User: The target is the bacterial enzyme KdsC, 3-deoxy-D-manno-octulosonate 8-phosphate phosphatase: MAKHSTDLPSNSGLSNASKVQLLLLDCDGVLTDGGVTWTENGIEQKTFHIRDGLGIKLWQRAGFQVGIVTGRSSQVVKWRATELSIDFVKQGIGDKVAAVSELITSCNLDWESVAYIGDDLPDLPVIRRVGFGVAVADACLEVQEASDFTTQLPGGKGAVRETVEVLLRSRGWWKNLIEQYQGNGIA

The starting design is an 87-residue minibinder: RTENDRRADAIAELLAQFRQALRDGDPEKAQILGIRTRILAVQIVETLSEEGRERVAGALFEALAALNNGDIRAIALMERNLDLAAQ

In silico complex, binder last:
Amino acid sequence: MAKHSTDLPSNSGLSNASKVQLLLLDCDGVLTDGGVTWTENGIEQKTFHIRDGLGIKLWQRAGFQVGIVTGRSSQVVKWRATELSIDFVKQGIGDKVAAVSELITSCNLDWESVAYIGDDLPDLPVIRRVGFGVAVADACLEVQEASDFTTQLPGGKGAVRETVEVLLRSRGWWKNLIEQYQGNGIA
Amino acid sequence: RTENDRRADAIAELLAQFRQALRDGDPEKAQILGIRTRILAVQIVETLSEEGRERVAGALFEALAALNNGDIRAIALMERNLDLAAQ
């Protein structure tokens, strides 16, 4: 029983951010704005944000893993995941806690090493279990209240990128990863 | 024996399993073994001074990328990272 961290309850979420190895994402309402778009031909459409894409690549460049855990099934999600080389894609999931538990067990990770970004009631059970629960800015109240961090940007509008920046800054890796973009000439 | 020596020993064992998973044509297992290896490597690096972390950052990122790609070269790259971390 660890009793040593109670002196940081208001900042415990930030301490937990520095321990994250695996970032798990809901899709609808997190990678997207939550819109469900159907054409008259029954074709589903999803819109992803370009900044989330670079955020995910930076997270992976730091050597960490990213996964999608979603209750829906979509070919569009598969294409986006392939484009970004997403490490784990779990679609059609009814019990997100069980899916995440299986994944982290096979990786020899614990719940403390996981961040999960969610937006709605199906995300609550996972958010309450992970070491770093994240609500997007437009998440329902219950998800925001259960989360360690709430983004300023809404789902589909950069919330994933914002979360990655928090995670990398909490470890002190952010400046190293972006040095190539700053034009300093420092190797 | 330090805790980092134990982590390095565990990494060596995980890398042997990673090589075997690649030989077996099991890229999903290789990826999971790579994740477990990365956890230990990051734990070692996090015990270093800021100067030590800067010294190893390039080697660490290269080794981690190779692990994520299921690249057999990850073994030599990780060994180099561990050597730099031990300095």
């Amino acid at each position: 029983m660890a009793k040593h961290s109670t002196d940081l309850p208001s900042n415990s979420g930030l301490s937990n951010a520095s321990k994250v190895q695996l970032l798990l994402l809901d899709c609808d309402g997190v990678l997207t704005d939550g819109g469900v778009t159907w054409t008259e031909n029954g074709i589903e459409q999803k819109t992803f944000h370009i900044r989330d894409g670079l955020g995910i690549k930076l997270w992976q460049r730091a050597g960490f893993q990213v996964g999608i855990v979603t209750g829906r099934s979509s070919q569009v999600v598969k294409w986006r995941a392939t484009e970004l080389s997403i490490d784990f894609v779990k679609q059609g999931i009814g019990d997100k806690v069980a899916a995440v538990s299986e994944l982290i067990t096979s990786c020899n990770l614990d719940w403390e090493s996981v961040a999960y970004i969610g937006d709605d009631l199906p995300d609550l059970p996972v958010i309450r279990r992970v070491g770093f629960g994240v609500a997007v800015a437009d998440a329902c109240l219950e998800v925001q209240e259960a989360s360690d961090f709430t983004t300023q940007l809404p789902g589909g509008k950069g919330a994933v990128r914002e979360t990655v920046e928090v995670l990398l800054r909490s470890r002190g890796w952010w400046k190293n990863l972006i040095e190539q973009y700053q034009g300093n000439g420092i190797a | 024996r330090t805790e980092n020596d134990r982590r390095a020993d565990a990494i060596a064992e995980l890398l042997a399993q990673f090589r075997q998973a690649l030989r077996d044509g099991d890229p999903e297992k290789a990826q999971i073994l790579g994740i477990r290896t990365r956890i230990l490597a990051v734990q070692i690096v996090e015990t270093l001074s800021e100067e030590g972390r800067e010294r190893v950052a390039g080697a660490l990122f290269e080794a981690l990328a190779a692990l994520n790609n299921g690249d057999i070269r990850a073994i030599a790259l990780m060994e180099r990272n561990l050597d730099l971390a031990a300095q």

Where do they meet?

Advisor: Binder helices 2 and 3 cover a largely nonpolar patch with charged edges. On helix 2, I35 lies against target Q65, F88 and C107, I39 against target L109, and V42 against target F64. At one end, binder Q31 hydrogen-bonds to the backbone of target D87. At the other, binder E46 forms a salt bridge with target R171.

Binder V45, L60 and F61 gather around target W173. F61 also reaches target A62 and L177, while binder L64 covers target G63. All structures here, and all gains, losses and neutral outcomes, are computed rather than measured.

User: What does R38->K do to the binder?

Advisor: The predicted effect is strongly positive, and this design becomes the baseline. Both arginine and lysine at this helix 2 position only graze target G63 and Q65, so their own contacts do not explain the gain. Elsewhere, binder E46 gains a hydrogen bond to target W173, binder I32 meets target F88, and binder F61 trades target A62 for N176. Lysine keeps the charge with a smaller tip, which may let the surrounding interface settle better.

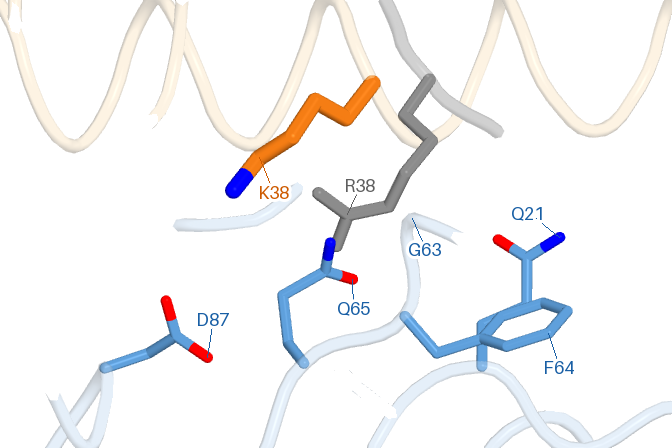
R38->K near target Q21, G63, F64, Q65 and D87, with the old side chain in gray, the new one in orange and target residues in blue. Here and below, any dashes link polar atoms that lie close in one sampled model; the description keeps to bonds found in a majority of the models.

User: How does R53->Q compare with that baseline?

Advisor: It ranks worse, so R53 stays. On helix 3, the long arginine rests against target W173, which glutamine hardly reaches. The hydrogen bond from binder E46 to that tryptophan also disappears. A new contact between binder I39 and target C107 apparently cannot make up for the looser fit around the ring.

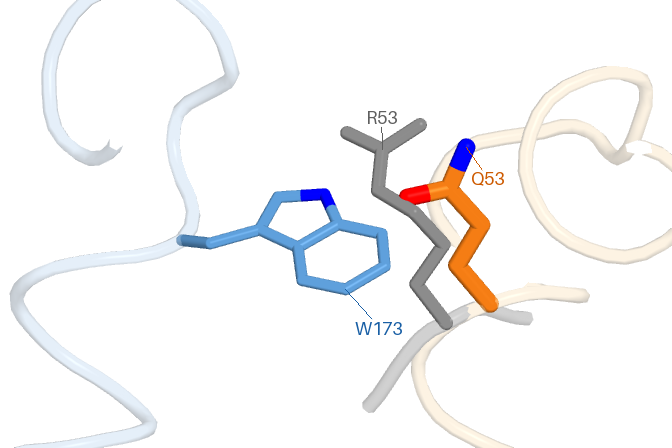
R53->Q beside target W173.

User: And Q43->Y?

Advisor: This is a much poorer predicted binder, and the mutation is dropped. Q43 on helix 2 only brushes target Q21, whereas tyrosine lies against it. Binder I39 again gains target C107, and binder E46 again loses its hydrogen bond to target W173. The bulky ring may shift the helix, buying local contact at the expense of a more useful interaction nearby.

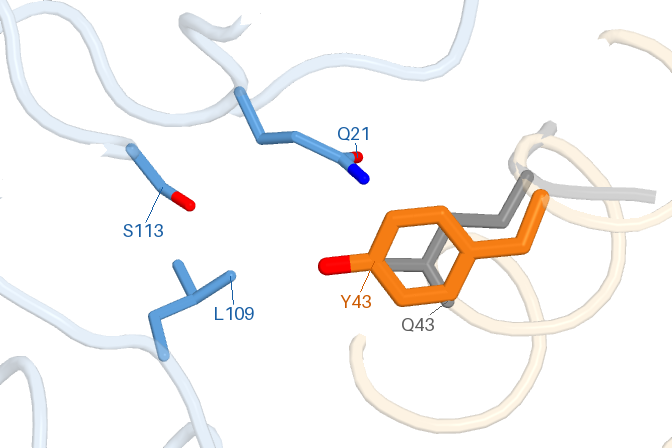
Q43->Y with target Q21, L109 and S113.

User: What happens with E46->V?

Advisor: It is expected to reduce affinity sharply, so the baseline keeps E46. Valine touches target W173, but it can neither accept a hydrogen bond from that residue nor pair with the charge of target R171. Binder F61 also loses target W173 and binder I32 loses target F88, although binder I39 gains target C107. This end of helix 2 seems to need the polar interactions of a carboxylate.

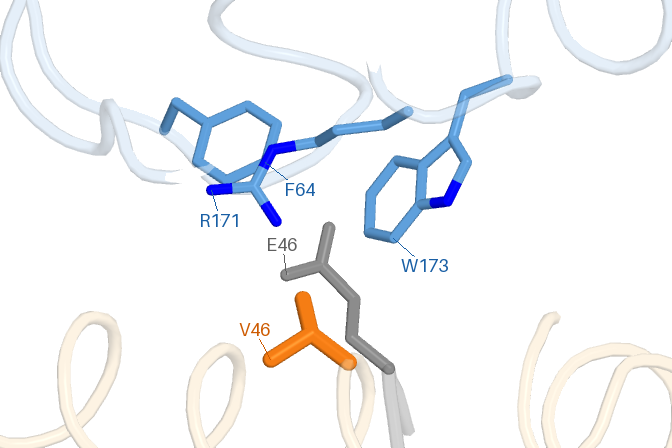
E46->V with target F64, R171 and W173.

User: What about E54->S + L64->V?

Advisor: The pair ranks far better, and both mutations join K38 in the baseline. Both lie on helix 3. S54 hydrogen-bonds to target N176, which glutamate scarcely touches. V64 keeps leucine's contact with target G63 and adds target R61. Between them, binder A57 meets target N176 and binder F61 regains target A62. Shorter side chains may let the helix sit closer, but neither mutation is tested alone, so the credit belongs to the pair.

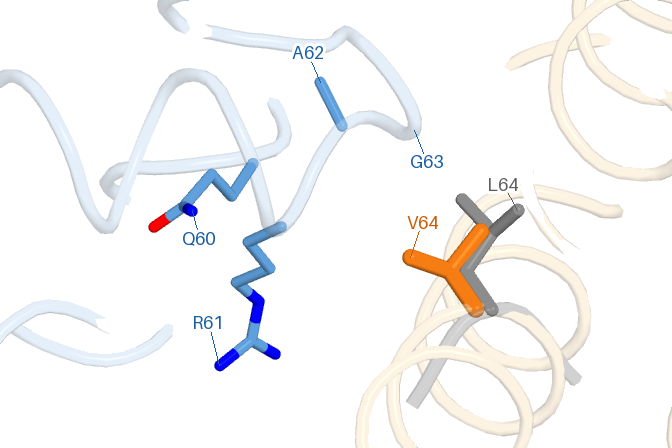
L64->V with target Q60, R61, A62 and G63.

User: How does L60->H fare?

Advisor: It is expected to enhance affinity and is carried into the baseline. Like leucine, histidine at this helix 3 position lies against target W173, but it also hydrogen-bonds to the backbone of target A62. A flat ring with polar nitrogens plausibly suits a spot where an aromatic side chain adjoins accessible backbone. Nearby, binder V42 gains contact with W173, binder R53 loses it, and binder F61 leaves target A62.

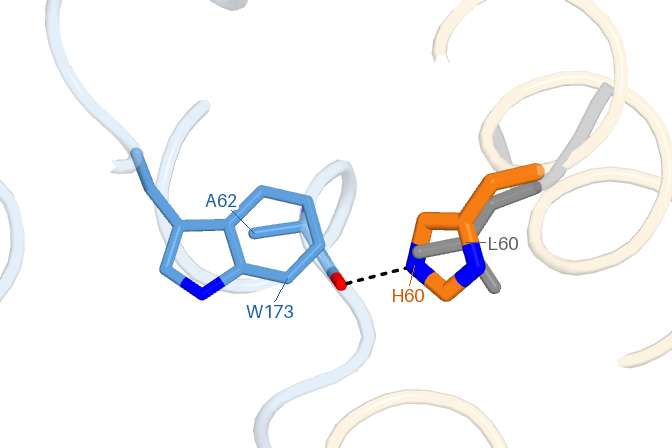
L60->H with target A62 and W173.

User: What is the effect of N68->H?

Advisor: The predicted effect is neutral, and N68 stays. Asparagine, further along helix 3, only skims target Q60. Histidine rests against target S85 and hydrogen-bonds to its backbone and to target D87, while binder V42 loses target W173. Hydrogen bonds at the rim compete with water, which may be why these bring no net gain.

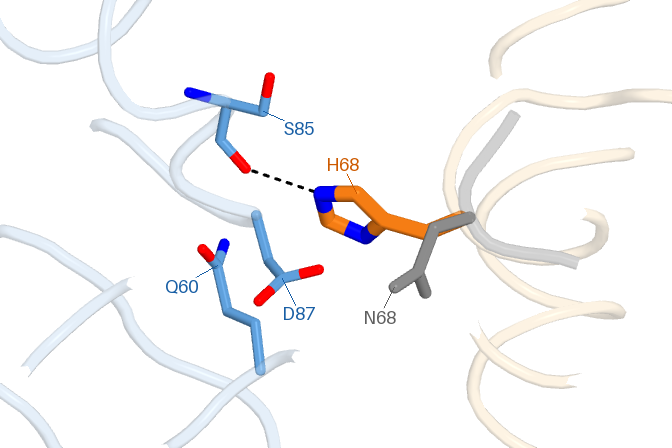
N68->H with target Q60, S85 and D87.

User: And F61->Y?

Advisor: It ranks about level with the baseline, which retains F61. Phenylalanine sits among target R61, W173, N176 and L177. Tyrosine gives up W173, keeps the others and adds a hydrogen bond to N176, while binder A57 loses its contact with that asparagine. The gains and losses appear to cancel.

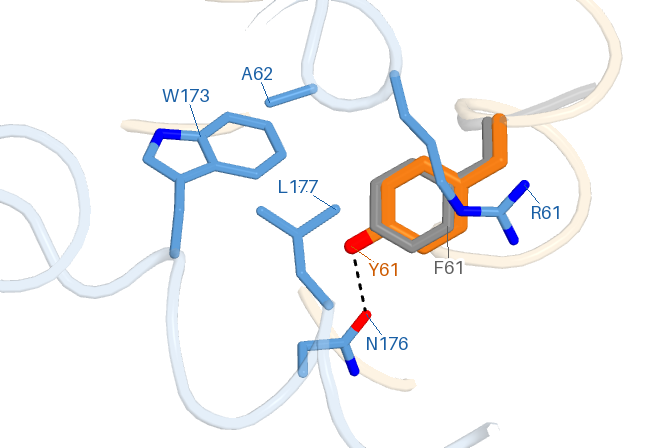
Binder F61->Y with target R61, A62, W173, N176 and L177.

User: What does H60->A do?

Advisor: The predicted effect is strongly negative, so H60 remains. Alanine is too short for lasting target contact, losing both the hydrogen bond to the A62 backbone and the contact with W173. Helix 2 changes too: binder I35, K38 and V42 lose target C107, G63 and W173, respectively. New contacts from binder I39, Q43 and F61 to target C107, Q21 and A62 do not compensate. With histidine ahead of leucine and far ahead of alanine, this position seems to reward both filling the space and bonding to the backbone.

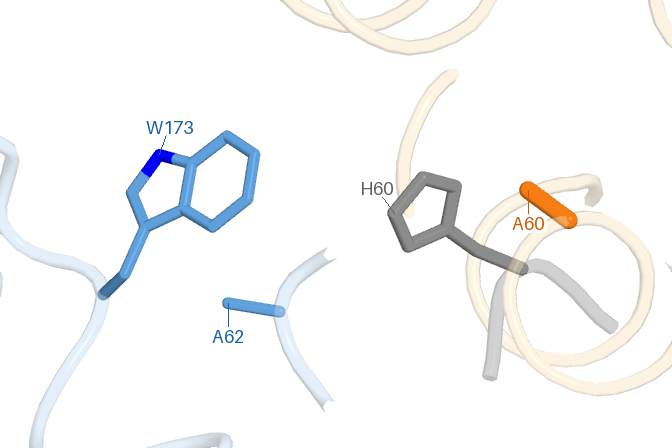
H60->A with target A62 and W173.

User: How does E50->P compare?

Advisor: Predicted affinity is essentially unchanged, and the mutation is not kept. Proline removes a salt bridge to target K175 and makes no lasting contact of its own. Binder R36 gains target C107 and binder F61 gains target A62, while binder V42 loses target W173. The salt bridge may be too exposed to contribute much, and proline is often tolerated near the start of a helix, as here in helix 3.

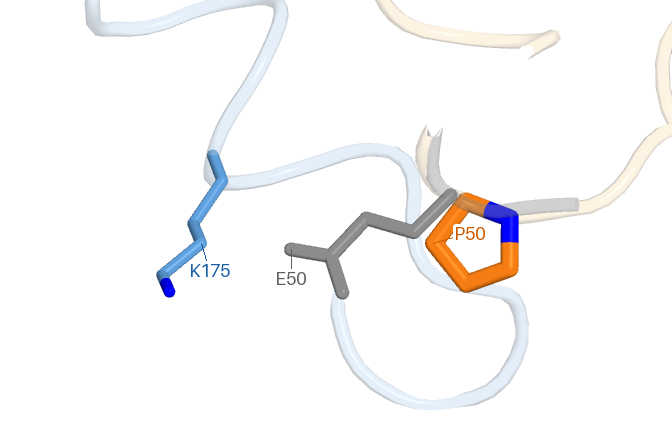
E50->P beside target K175.

User: What about R19->E?

Advisor: It ranks about the same, so the baseline stands. Position 19 is on helix 1, where neither side chain engages the target, and reversing the charge leaves the interface contacts as they are.

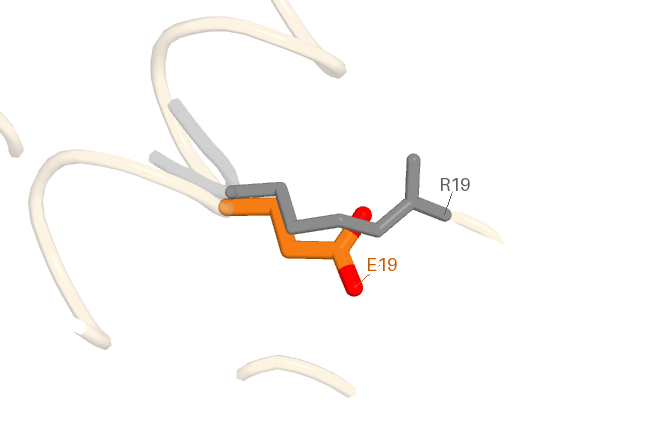
R19->E, with no target residue close enough to be drawn.

User: And L33->T?

Advisor: This design is neither a better nor a poorer predicted binder, and L33 stays. Although the position is on helix 2, neither leucine nor threonine holds a contact with the target. Its neighbor I32 moves from target F88 to S106, and binder V42 loses target W173, at no evident net cost.

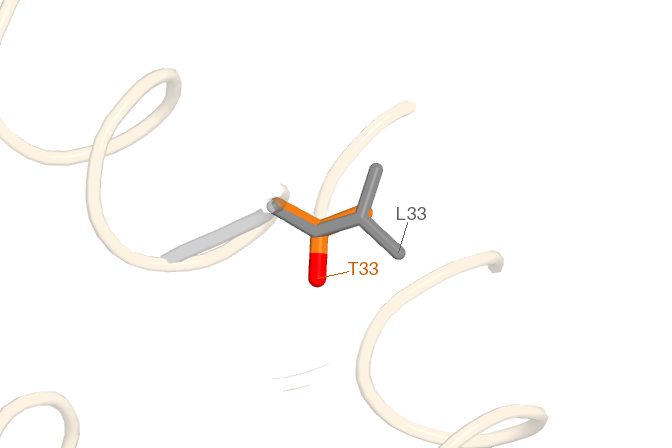
L33->T, with no target residue near enough to show.

User: What happens with A16->E?

Advisor: No appreciable change in affinity is expected, so A16 is retained. Both alanine and glutamate at this helix 1 position stay clear of the target, and the added charge finds no partner there.

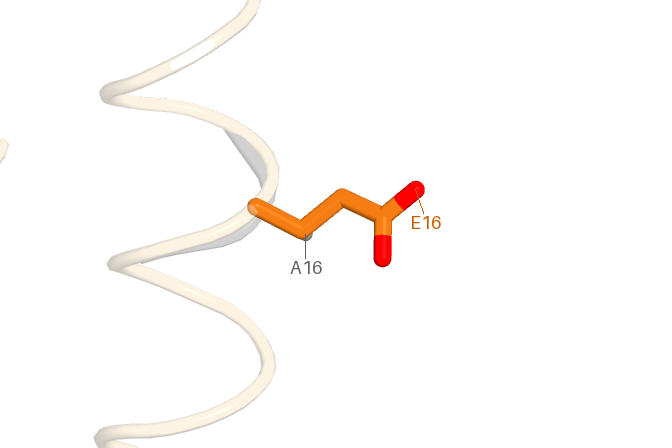
A16->E, with no target residue within drawing range.

User: How does V45->S fare?

Advisor: The predicted effect is neutral, and the baseline keeps V45. Serine on helix 2 still touches target W173, as valine does. Binder R53 regains contact with the ring while binder V42 loses it. Several side chains share this tryptophan, which may explain why a smaller, polar one is tolerated here.

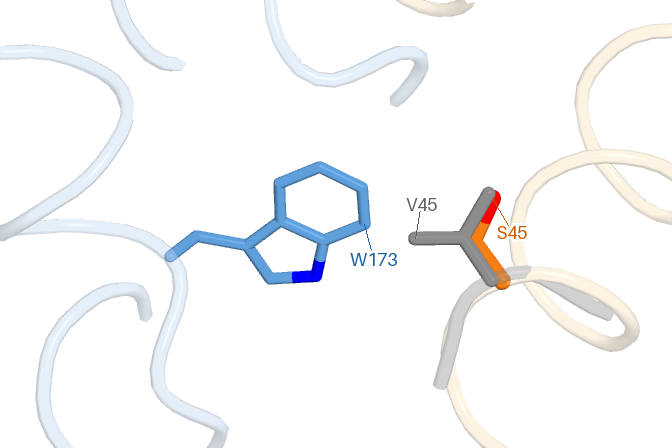
V45->S beside target W173.

User: What does Q31->Y do?

Advisor: It gives a poorer predicted binder and is set aside. Glutamine on helix 2 hydrogen-bonds to the backbone of target D87. Tyrosine lies against D87 and still hydrogen-bonds to it, but no longer to its backbone. Further away, binder V42 loses target W173 and binder V64 loses target R61. The backbone bond may be the more useful one, or the rigid ring may nudge the binder out of position.

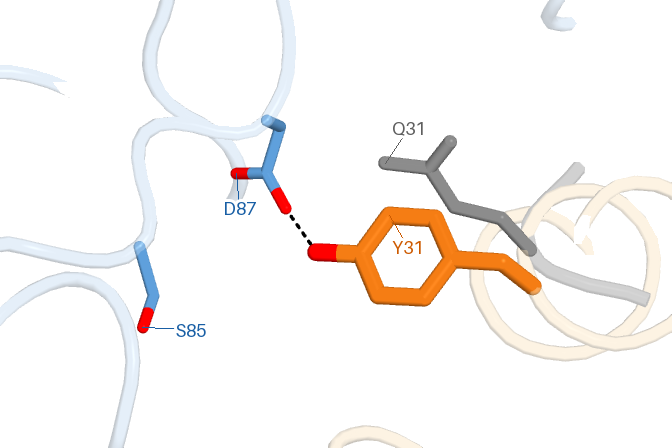
Q31->Y with target S85 and D87.

User: And Q31->K?

Advisor: It ranks alongside the baseline, so Q31 stays. Lysine preserves the hydrogen bond to the backbone of target D87, and the other contacts are unchanged. Taken with tyrosine, this suggests that a flexible hydrogen-bond donor suits the position, with no apparent benefit from a positive charge.

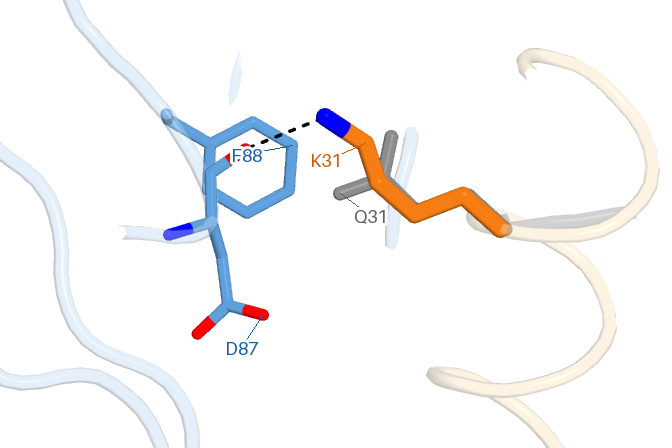
Q31->K with target D87 and F88.

User: What about F18->Y + Q31->K?

Advisor: Together they have a neutral predicted effect, and neither is adopted. Position 18 on helix 1 makes no sustained target contact with either ring. K31 keeps the backbone hydrogen bond to target D87 and also leans on that residue, while binder V42 loses target W173. Since Q31->K alone is also neutral, the added hydroxyl at position 18 appears to matter little.

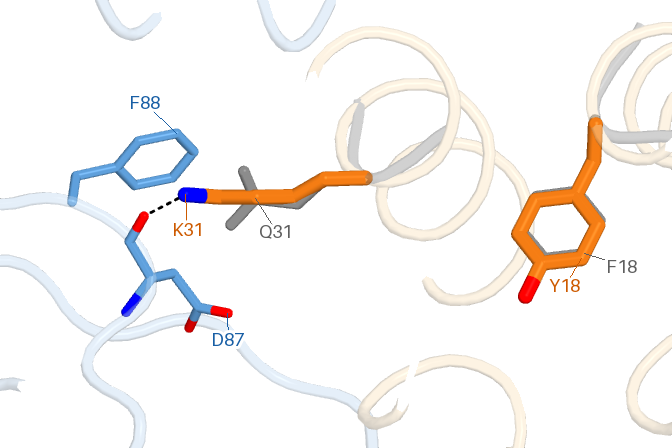
F18->Y + Q31->K with target D87 and F88.

User: Which design ranks best overall?

Advisor: The design carrying R38->K + E54->S + L60->H + L64->V, which ranks far better than the start. Its sequence is: RTENDRRADAIAELLAQFRQALRDGDPEKAQILGIRTKILAVQIVETLSEEGRSRVAGAHFEAVAALNNGDIRAIALMERNLDLAAQ

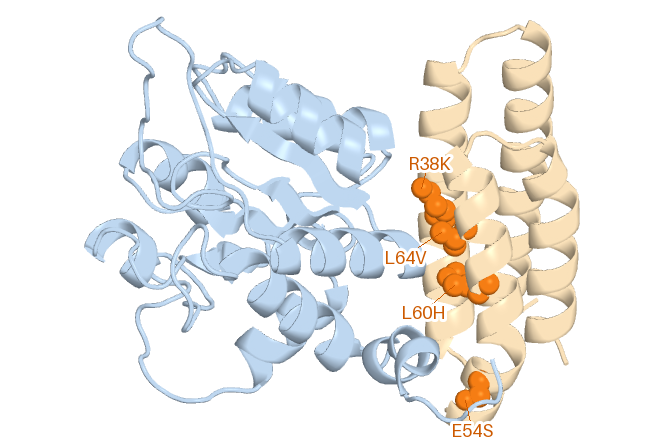
The whole final complex, with the target in pale blue, the binder in pale orange and the side chains that differ from the start as orange spheres.

User: What does this target want from a binder?

Advisor: The predictions favor a nonpolar face with a few well-placed polar groups. In the confidently modelled final interface, binder I32, I35, I39 and V42 cover the target surface formed by F88, Q65, C107, L109 and F64, though no mutation tests them directly. On helix 3, binder F61 sits among target R61, W173, N176 and L177, and tyrosine serves about as well.

The clearest preferences surround target W173. Binder position 46 favors glutamate, which hydrogen-bonds to the tryptophan and pairs with target R171. Position 60 favors histidine, which lies against the ring and bonds to the backbone of target A62. Position 53 favors arginine over glutamine, and in the final model it bonds to the backbone of target R171 and G172.

Elsewhere on the binder, the predictions favor lysine over arginine at 38, the smaller S54 and V64 as a pair, and a flexible donor such as glutamine or lysine at 31. They disfavor tyrosine at 31 or 43, valine at 46 and alanine at 60. The tested mutations away from the interface bring no predicted gain, and neither do the extra hydrogen bonds from H68 or Y61, so a new contact is best judged together with what the rest of the interface gives up.